# Redesigning a minibinder against a DUF3887 protein

The target is a DUF3887 domain-containing protein from Cyanophyceae.

Target sequence: MKPVLPLILLMLLTAPAVNIQPAQAQAETPTNDPALEALSLSPLDLNRAKNQARQFAERLNGGLQTYRAEPSMHGPSAESPYRVTEAGQLEFNFFGRAPGASNYTIETVIVVDPDTWELDMIYNGAIRPRDDSEG

Starting binder: MIKRYKIARVTFSDGEPVLNADVEFDTDTNVLTVRYTDADGEPRTVRARVKPQYADEAEQILRASDGREDPDDPNSEPDLYGLEEVAQ

Co-folded model of the target and the binder:
């Protein structure tokens, strides 16, 4: 028996007040994001960009035998950790870890240009300390 | 209704990439069935269910990826949503 794990993390449950209605509107970034619409970008474009960024991070970090991106880079593209930059590009900021590890160890920031589909790696390394505004 | 796709690359969370898969999507149950041949030449079948709120987009992404041959092209990999484990 092969316990192939097709299981996407059951983290489809929502960030609470950050997104949504609890049961049905799970994402705080719905598929009709105005920034994507202003750039004439579709969910297909966002899916492509997410996959491109994730696959690049996988190559940067030694391949799938040593690296797995966080589940949000495998789930709904509208819920992926993207933002639209002022230059109209798609920036992904996400964590990664060794397969099966309980702790993330790698932070990756990649910008995808949806006009050329070129990537720019902004950061890939140890998870950076966050400014603590909450004490 | 069963819709069928030829997908060059599928990656599930925490899984190995699956290459040259035959994917069936049952639009009545939202169950995906992924069939492929593993590296040892053995046939494999994996099933998952797409949550209803993501079913339309999953079909759109599968359709856009269907028939693409280059597994290193990001458009060849549908990144499917909201999958739940189902009985195999």

All structures and binding changes here come from a computational model, not from measurement.

## Y81F

Problem: Binder loop residue Tyr81 rests on target Pro76 and hydrogen-bonds to Ser77. What does removing its hydroxyl do?

Solution: Predicted binding is stronger, and this mutant becomes the baseline. The binder shifts and Phe81 only grazes Pro76, so the contacts do not explain the gain.

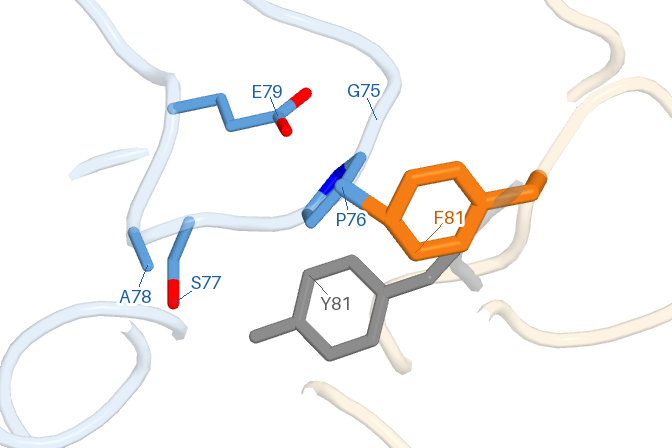
Y81F beside target Gly75 to Glu79, with the old side chain gray, the new one orange and target residues blue. Only one of the repeated predictions is pictured each time, with dashes for its possible hydrogen bonds; only those that persist from model to model count as bonds in the text.

## D14H+D79Y+L80I

Problem: Binder loop residue Asp14 has a backbone hydrogen bond with target Arg68, strand residue Asp79 pairs with target Lys50, and Leu80 brushes target His74 and Gly75. Can all three change?

Solution: The mutant is predicted to bind far worse and cannot be placed reliably. Losing the Asp79 salt bridge may contribute, but no mutation is isolated.

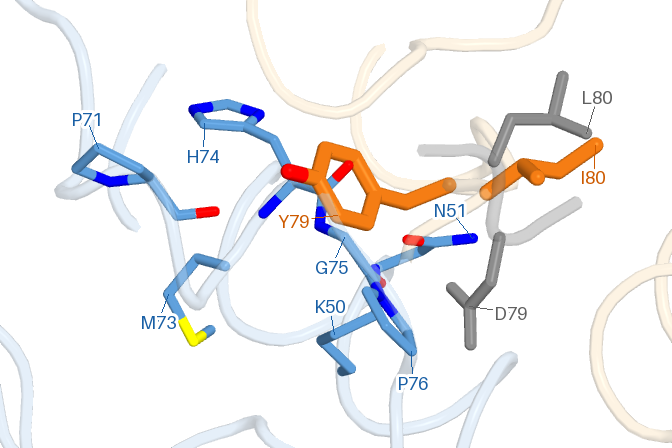
D79Y+L80I laid onto the earlier pose, near target Lys50, His74 and Gly75.

## Y54M

Problem: Tyr54, in the binder's helix, lies against target Pro76 and Glu79, hydrogen-bonding to the latter. Can methionine substitute?

Solution: Predicted binding is weaker. The binder moves, and Met54 meets target Pro30 instead. Tyrosine probably suits this site by offering a ring to proline and a hydroxyl to glutamate.

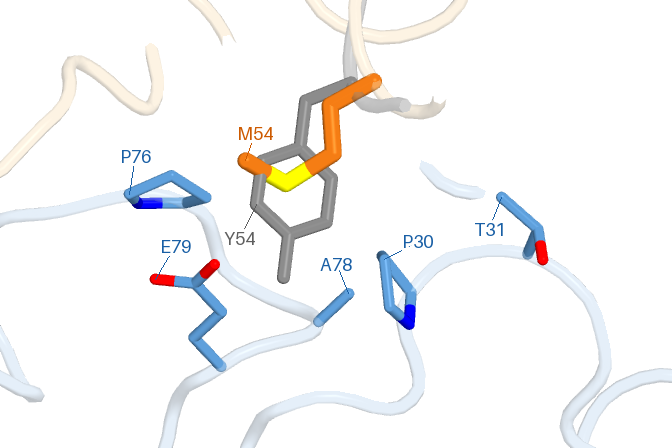
Y54M with target Pro30, Pro76 and Glu79.

## E77V

Problem: Binder strand residue Glu77 forms a salt bridge with target Arg54 and a hydrogen bond with Gln55, and meets Asn51 through packing and a backbone hydrogen bond. How does valine fare?

Solution: It is predicted to strengthen binding and joins the baseline. Only the Asn51 contacts survive here, and in the shifted pose binder Arg9 loses its salt bridge to target Glu58. Valine's preference for strands may outweigh these losses.

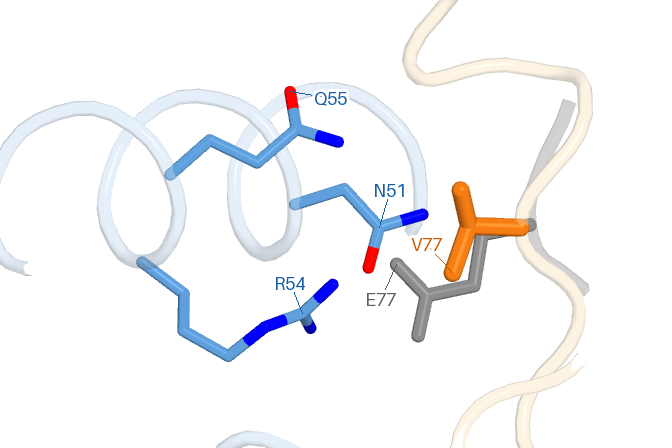
E77V with target Asn51, Arg54 and Gln55.

## P74N

Problem: Binder loop residue Pro74 nestles against Arg48, Asn51 and Gln52 of a target helix, with a backbone hydrogen bond to Asn51. What does asparagine do here?

Solution: It is predicted to weaken binding. Asn74 finds no lasting contact, and as the binder moves, its Asp14 and Val77 lose their backbone hydrogen bonds to the target. Proline's rigid ring may hold the loop in shape.

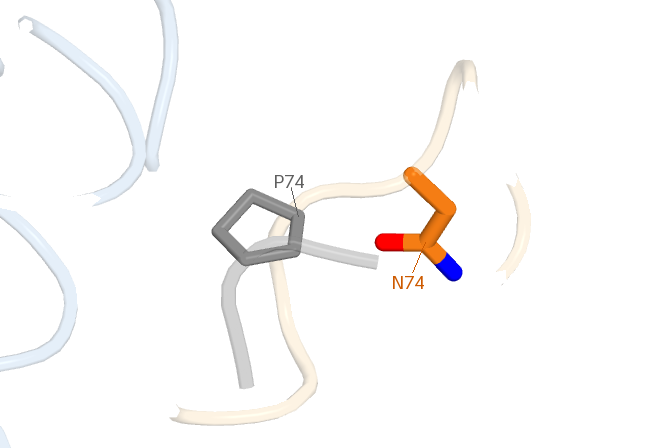
P74N, with the old binder laid onto the new pose.

## P74T

Problem: Can threonine, branched and polar, replace binder Pro74 against target Arg48, Asn51 and Gln52?

Solution: The mutant is predicted to bind worse. Thr74 hydrogen-bonds to Arg48 and Gln52, but binder Asp14 and Glu16 both release target Arg68. The new local bonds apparently cannot compensate for the altered pose.

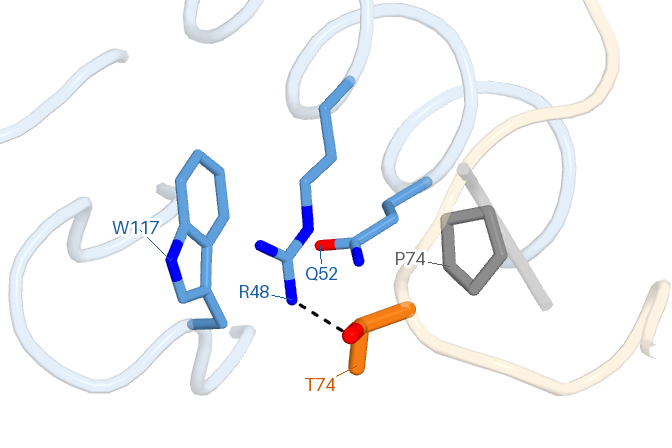
P74T near target Arg48, Gln52 and Trp117, with the old binder laid onto the new pose.

## P74G

Problem: Glycine removes the ring that binder Pro74 sets against the target helix. What follows?

Solution: Predicted binding is weaker. Gly74 only skims target Arg48, Gln52 and Gln55, and the binder shifts. A more flexible loop with less packing surface is the likely cause.

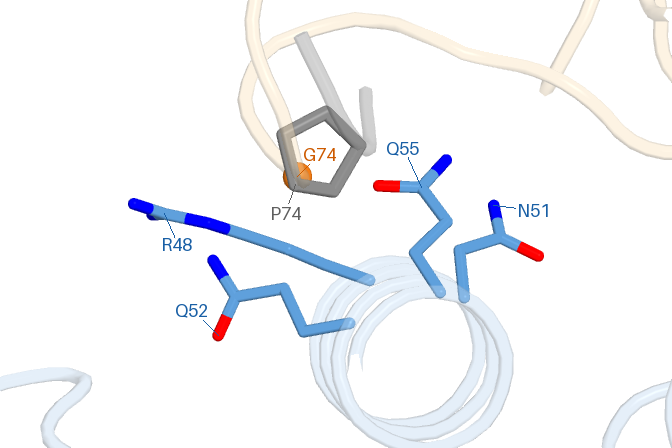
P74G with target Arg48, Asn51, Gln52 and Gln55.

## S13Q+N75E+F81Y

Problem: In the binder's loops, Ser13 has a backbone hydrogen bond with target His74, Asn75 leans on target Arg48, and Phe81 grazes target His74 to Pro76. What if all three change?

Solution: The combination is predicted to be severely damaging. No dependable pose emerges, so contacts cannot show which mutation is responsible.

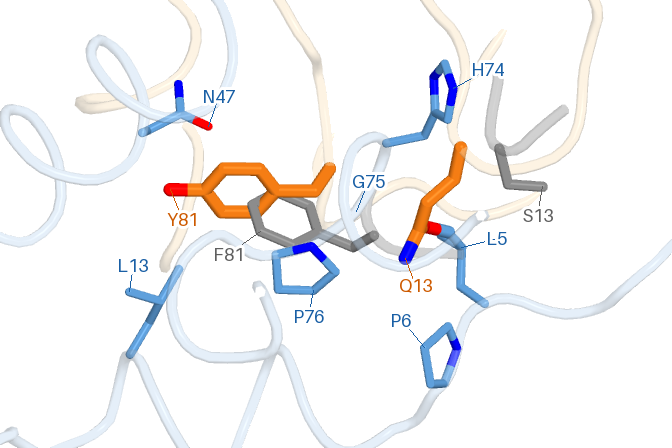
S13Q+F81Y with target residues including Asn47, His74, Gly75 and Pro76.

## I61V

Problem: Binder helix residue Ile61 touches target Leu44 and Asn47. Does trimming one carbon matter?

Solution: The mutation is predicted to be tolerated, with no real gain, so Ile61 stays. Val61 retains only Asn47, suggesting that this Leu44 contact is dispensable.

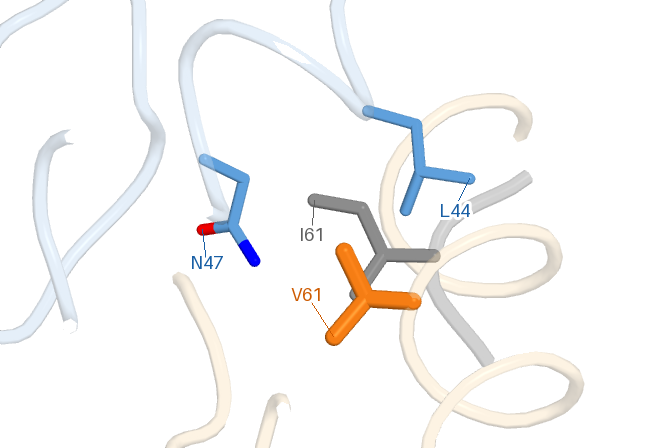
I61V with target Leu44 and Asn47.

## P74M

Problem: Can a longer, nonpolar methionine take over from binder Pro74 at target Arg48, Asn51 and Gln52?

Solution: It is predicted to bind worse. The pose changes, leaving Met74 in faint contact with Arg48. Polar, tiny and nonpolar replacements all fall short, which points to proline's shape and backbone constraint.

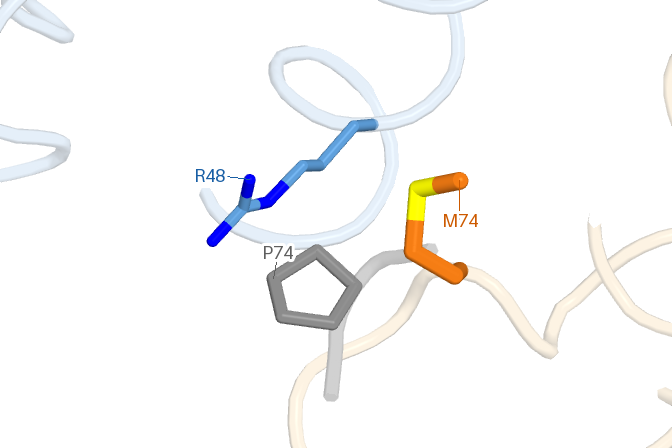
P74M near target Arg48, with the old binder laid onto the new pose.

## D14Q

Problem: Binder Asp14 shares a backbone hydrogen bond with target Arg68. How does a longer, neutral glutamine compare?

Solution: The mutation is predicted to weaken binding. Gln14 makes no persistent contact, and binder Lys51 loses its salt bridge to target Glu79. Aspartate's negative charge may help keep this loop near the arginine.

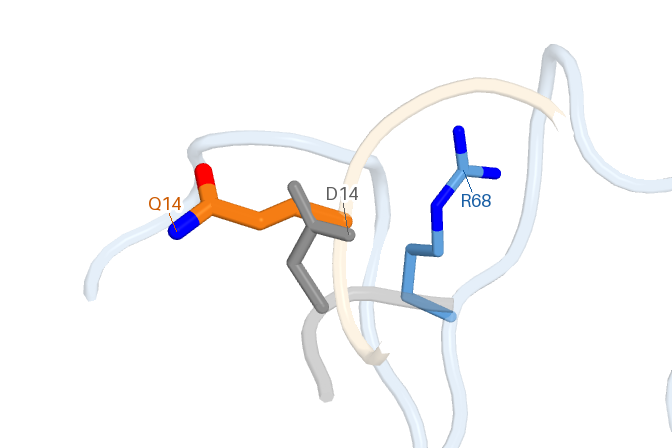
D14Q with target Arg68.

## R9E

Problem: Binder strand residue Arg9 now only brushes target Gln55. What does reversing its charge do?

Solution: Predicted binding is far weaker. Glu9 grazes target Leu64, while the displaced binder loses its bonds to target Arg68 and its Pro74 leaves target Arg48. Repulsion from target Glu58, Arg9's former partner, is a possible cause.

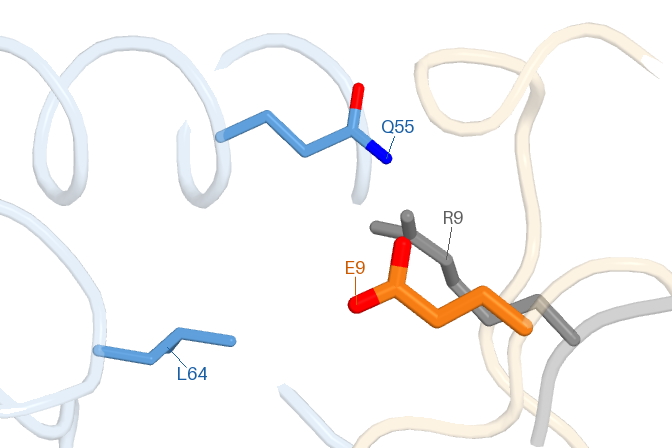
R9E with target Gln55 and Leu64.

## D72Y+V77H+F81W

Problem: Binder loop residues Asp72 and Phe81 lightly touch target Gln55 and His74 to Pro76, respectively, while binder Val77 holds target Asn51. How do larger, aromatic side chains fare?

Solution: This mutant is predicted to bind much worse, and its placement is uncertain. The added bulk may crowd the interface, but no single mutation can be blamed.

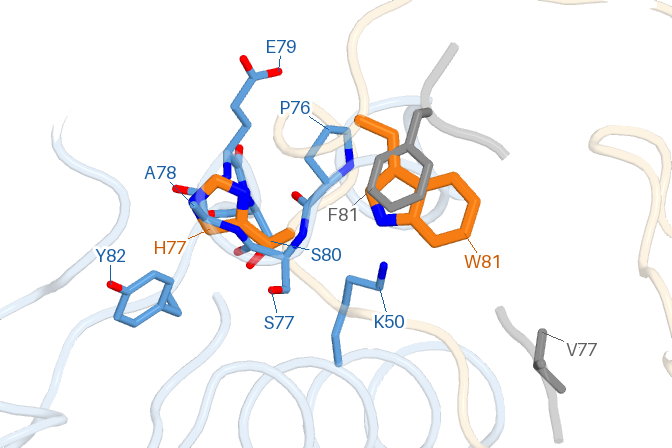
V77H+F81W laid onto the earlier pose, near target Lys50, Pro76 and Glu79.

## D56A+A58Y+P78L

Problem: Binder helix residues Asp56 and Ala58 and strand residue Pro78 have no stable target contacts. What comes of replacing them?

Solution: Predicted binding is far stronger, and all three mutations enter the baseline. Only Tyr58 reaches the target, at Pro76. The binder resettles, its Phe81 gaining target Pro71 and a backbone-to-backbone hydrogen bond with His74, while some contacts go, including Val77's hydrogen bond to target Asn51. New packing or a reshaped binder could explain the gain, but the credit cannot be divided.

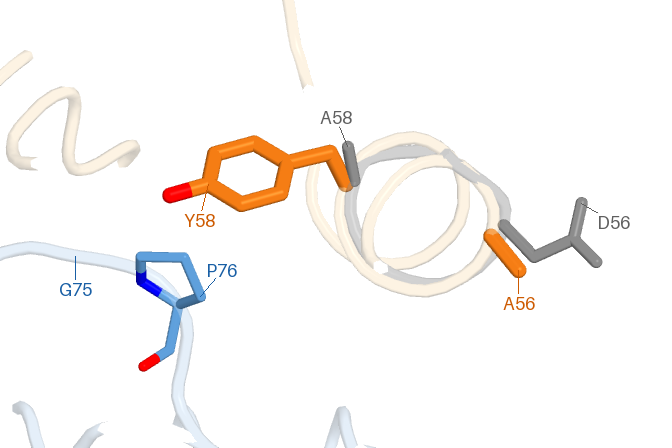
A58Y+D56A near target Gly75 and Pro76, with the old binder laid onto the new pose.

## R9T

Problem: Binder Arg9 still skims target Gln55. What about a small, neutral threonine?

Solution: Predicted binding is essentially unchanged, and Arg9 stays. Thr9 has no consistent target contact. Although the baseline has changed, this suggests that R9E suffers more from adding negative charge than from losing arginine.

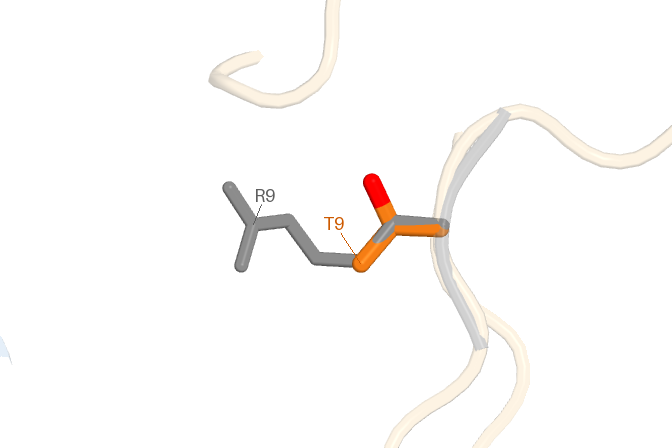
R9T, with the old binder laid onto the new pose.

## N75W

Problem: Binder loop residue Asn75 lies against target Arg48. What happens with tryptophan?

Solution: The mutation is predicted to be advantageous and is carried forward. Trp75 spans target Leu44, Arg48 and Trp117, plausibly covering nonpolar surface that asparagine leaves exposed. Elsewhere, binder Phe81 gains target Gly75 and Pro76, while binder Tyr58 loses Pro76.

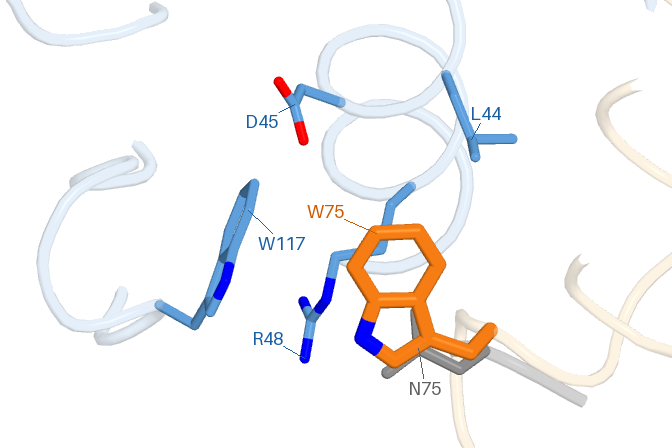
N75W with target Leu44, Asp45, Arg48 and Trp117.

## D73Q+P74T+F81W

Problem: In the binder's loops, Asp73 brushes target Gln55, Pro74 sits on target Arg48, Asn51 and Gln52, and Phe81 covers target Gly75 and Pro76. How does this combination fare?

Solution: It is predicted to weaken binding greatly. Trp81 spreads over more of the target, but Gln73 loses contact and Thr74 keeps only Gln52. P74T probably contributes, given its earlier result alone.

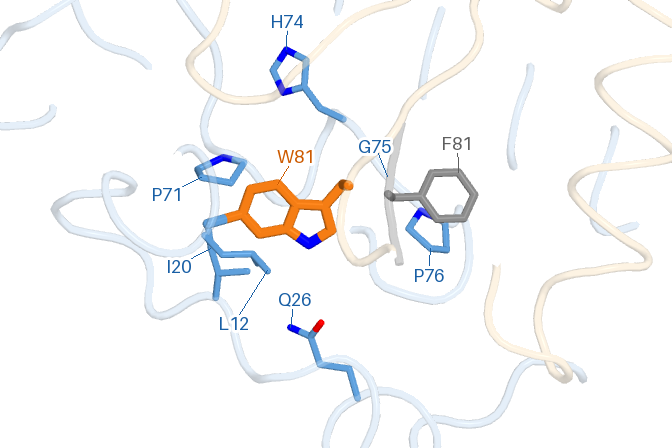
F81W near target Leu12, Pro71 and His74 to Pro76, with the old binder laid onto the new pose.

## W75L

Problem: Binder Trp75 contacts target Leu44, Arg48 and Trp117. Can the smaller leucine serve?

Solution: The mutant is predicted to bind about equally well, so Trp75 remains. Leu75 touches only Arg48, while binder Glu57 and Tyr58 regain target Pro43 and Pro76, respectively. Those contacts may compensate, or nonpolar character may matter more than reach.

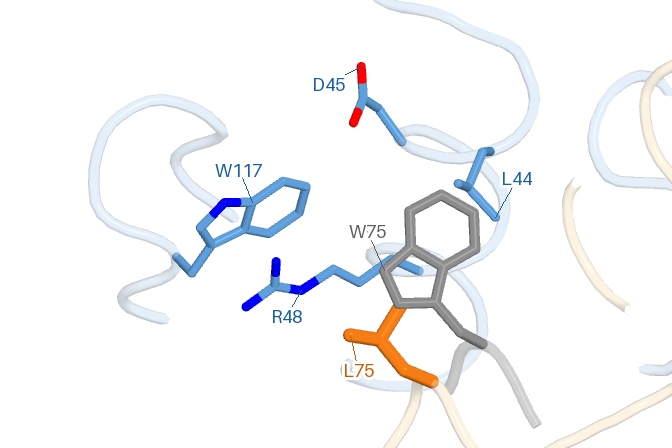
W75L with target Leu44, Asp45, Arg48 and Trp117.

## D56A+A58Y+N75W+E77V+P78L+Y81F

The best design carries these six mutations and is predicted to bind far better than the starting binder, with a confidently modelled interface.

Final binder: MIKRYKIARVTFSDGEPVLNADVEFDTDTNVLTVRYTDADGEPRTVRARVKPQYAAEYEQILRASDGREDPDDPWSVLDLFGLEEVAQ

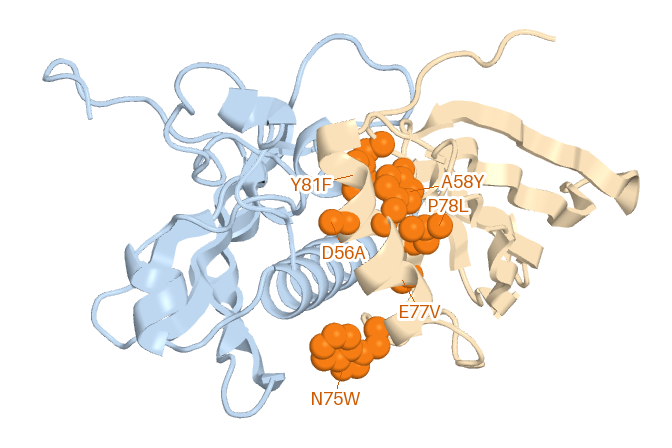
The final complex, with the target pale blue, the binder pale orange and the mutated side chains as orange spheres.

## What this target wants

Along the target helix containing Arg48 and Asn51, the predictions favor a rigid proline at binder position 74, a nonpolar tryptophan or leucine at 75, and valine over glutamate at 77. Binder position 61 accepts isoleucine or valine against target Asn47. Binder Asp79 pairs with target Lys50 and Arg54, so an acid looks suitable there, though it is never changed alone.

At target Arg68, the modelled interface uses the binder's acidic Asp14 and Glu16. Around target Pro76, the predictions favor tyrosine at binder position 54 and phenylalanine at 81. Binder Ala56, Tyr58 and Leu78 are supported only as a set.

In the binder, the predictions argue against replacing Pro74, against methionine at 54 or glutamine at 14, and against glutamate at 9, where neutral threonine is tolerated.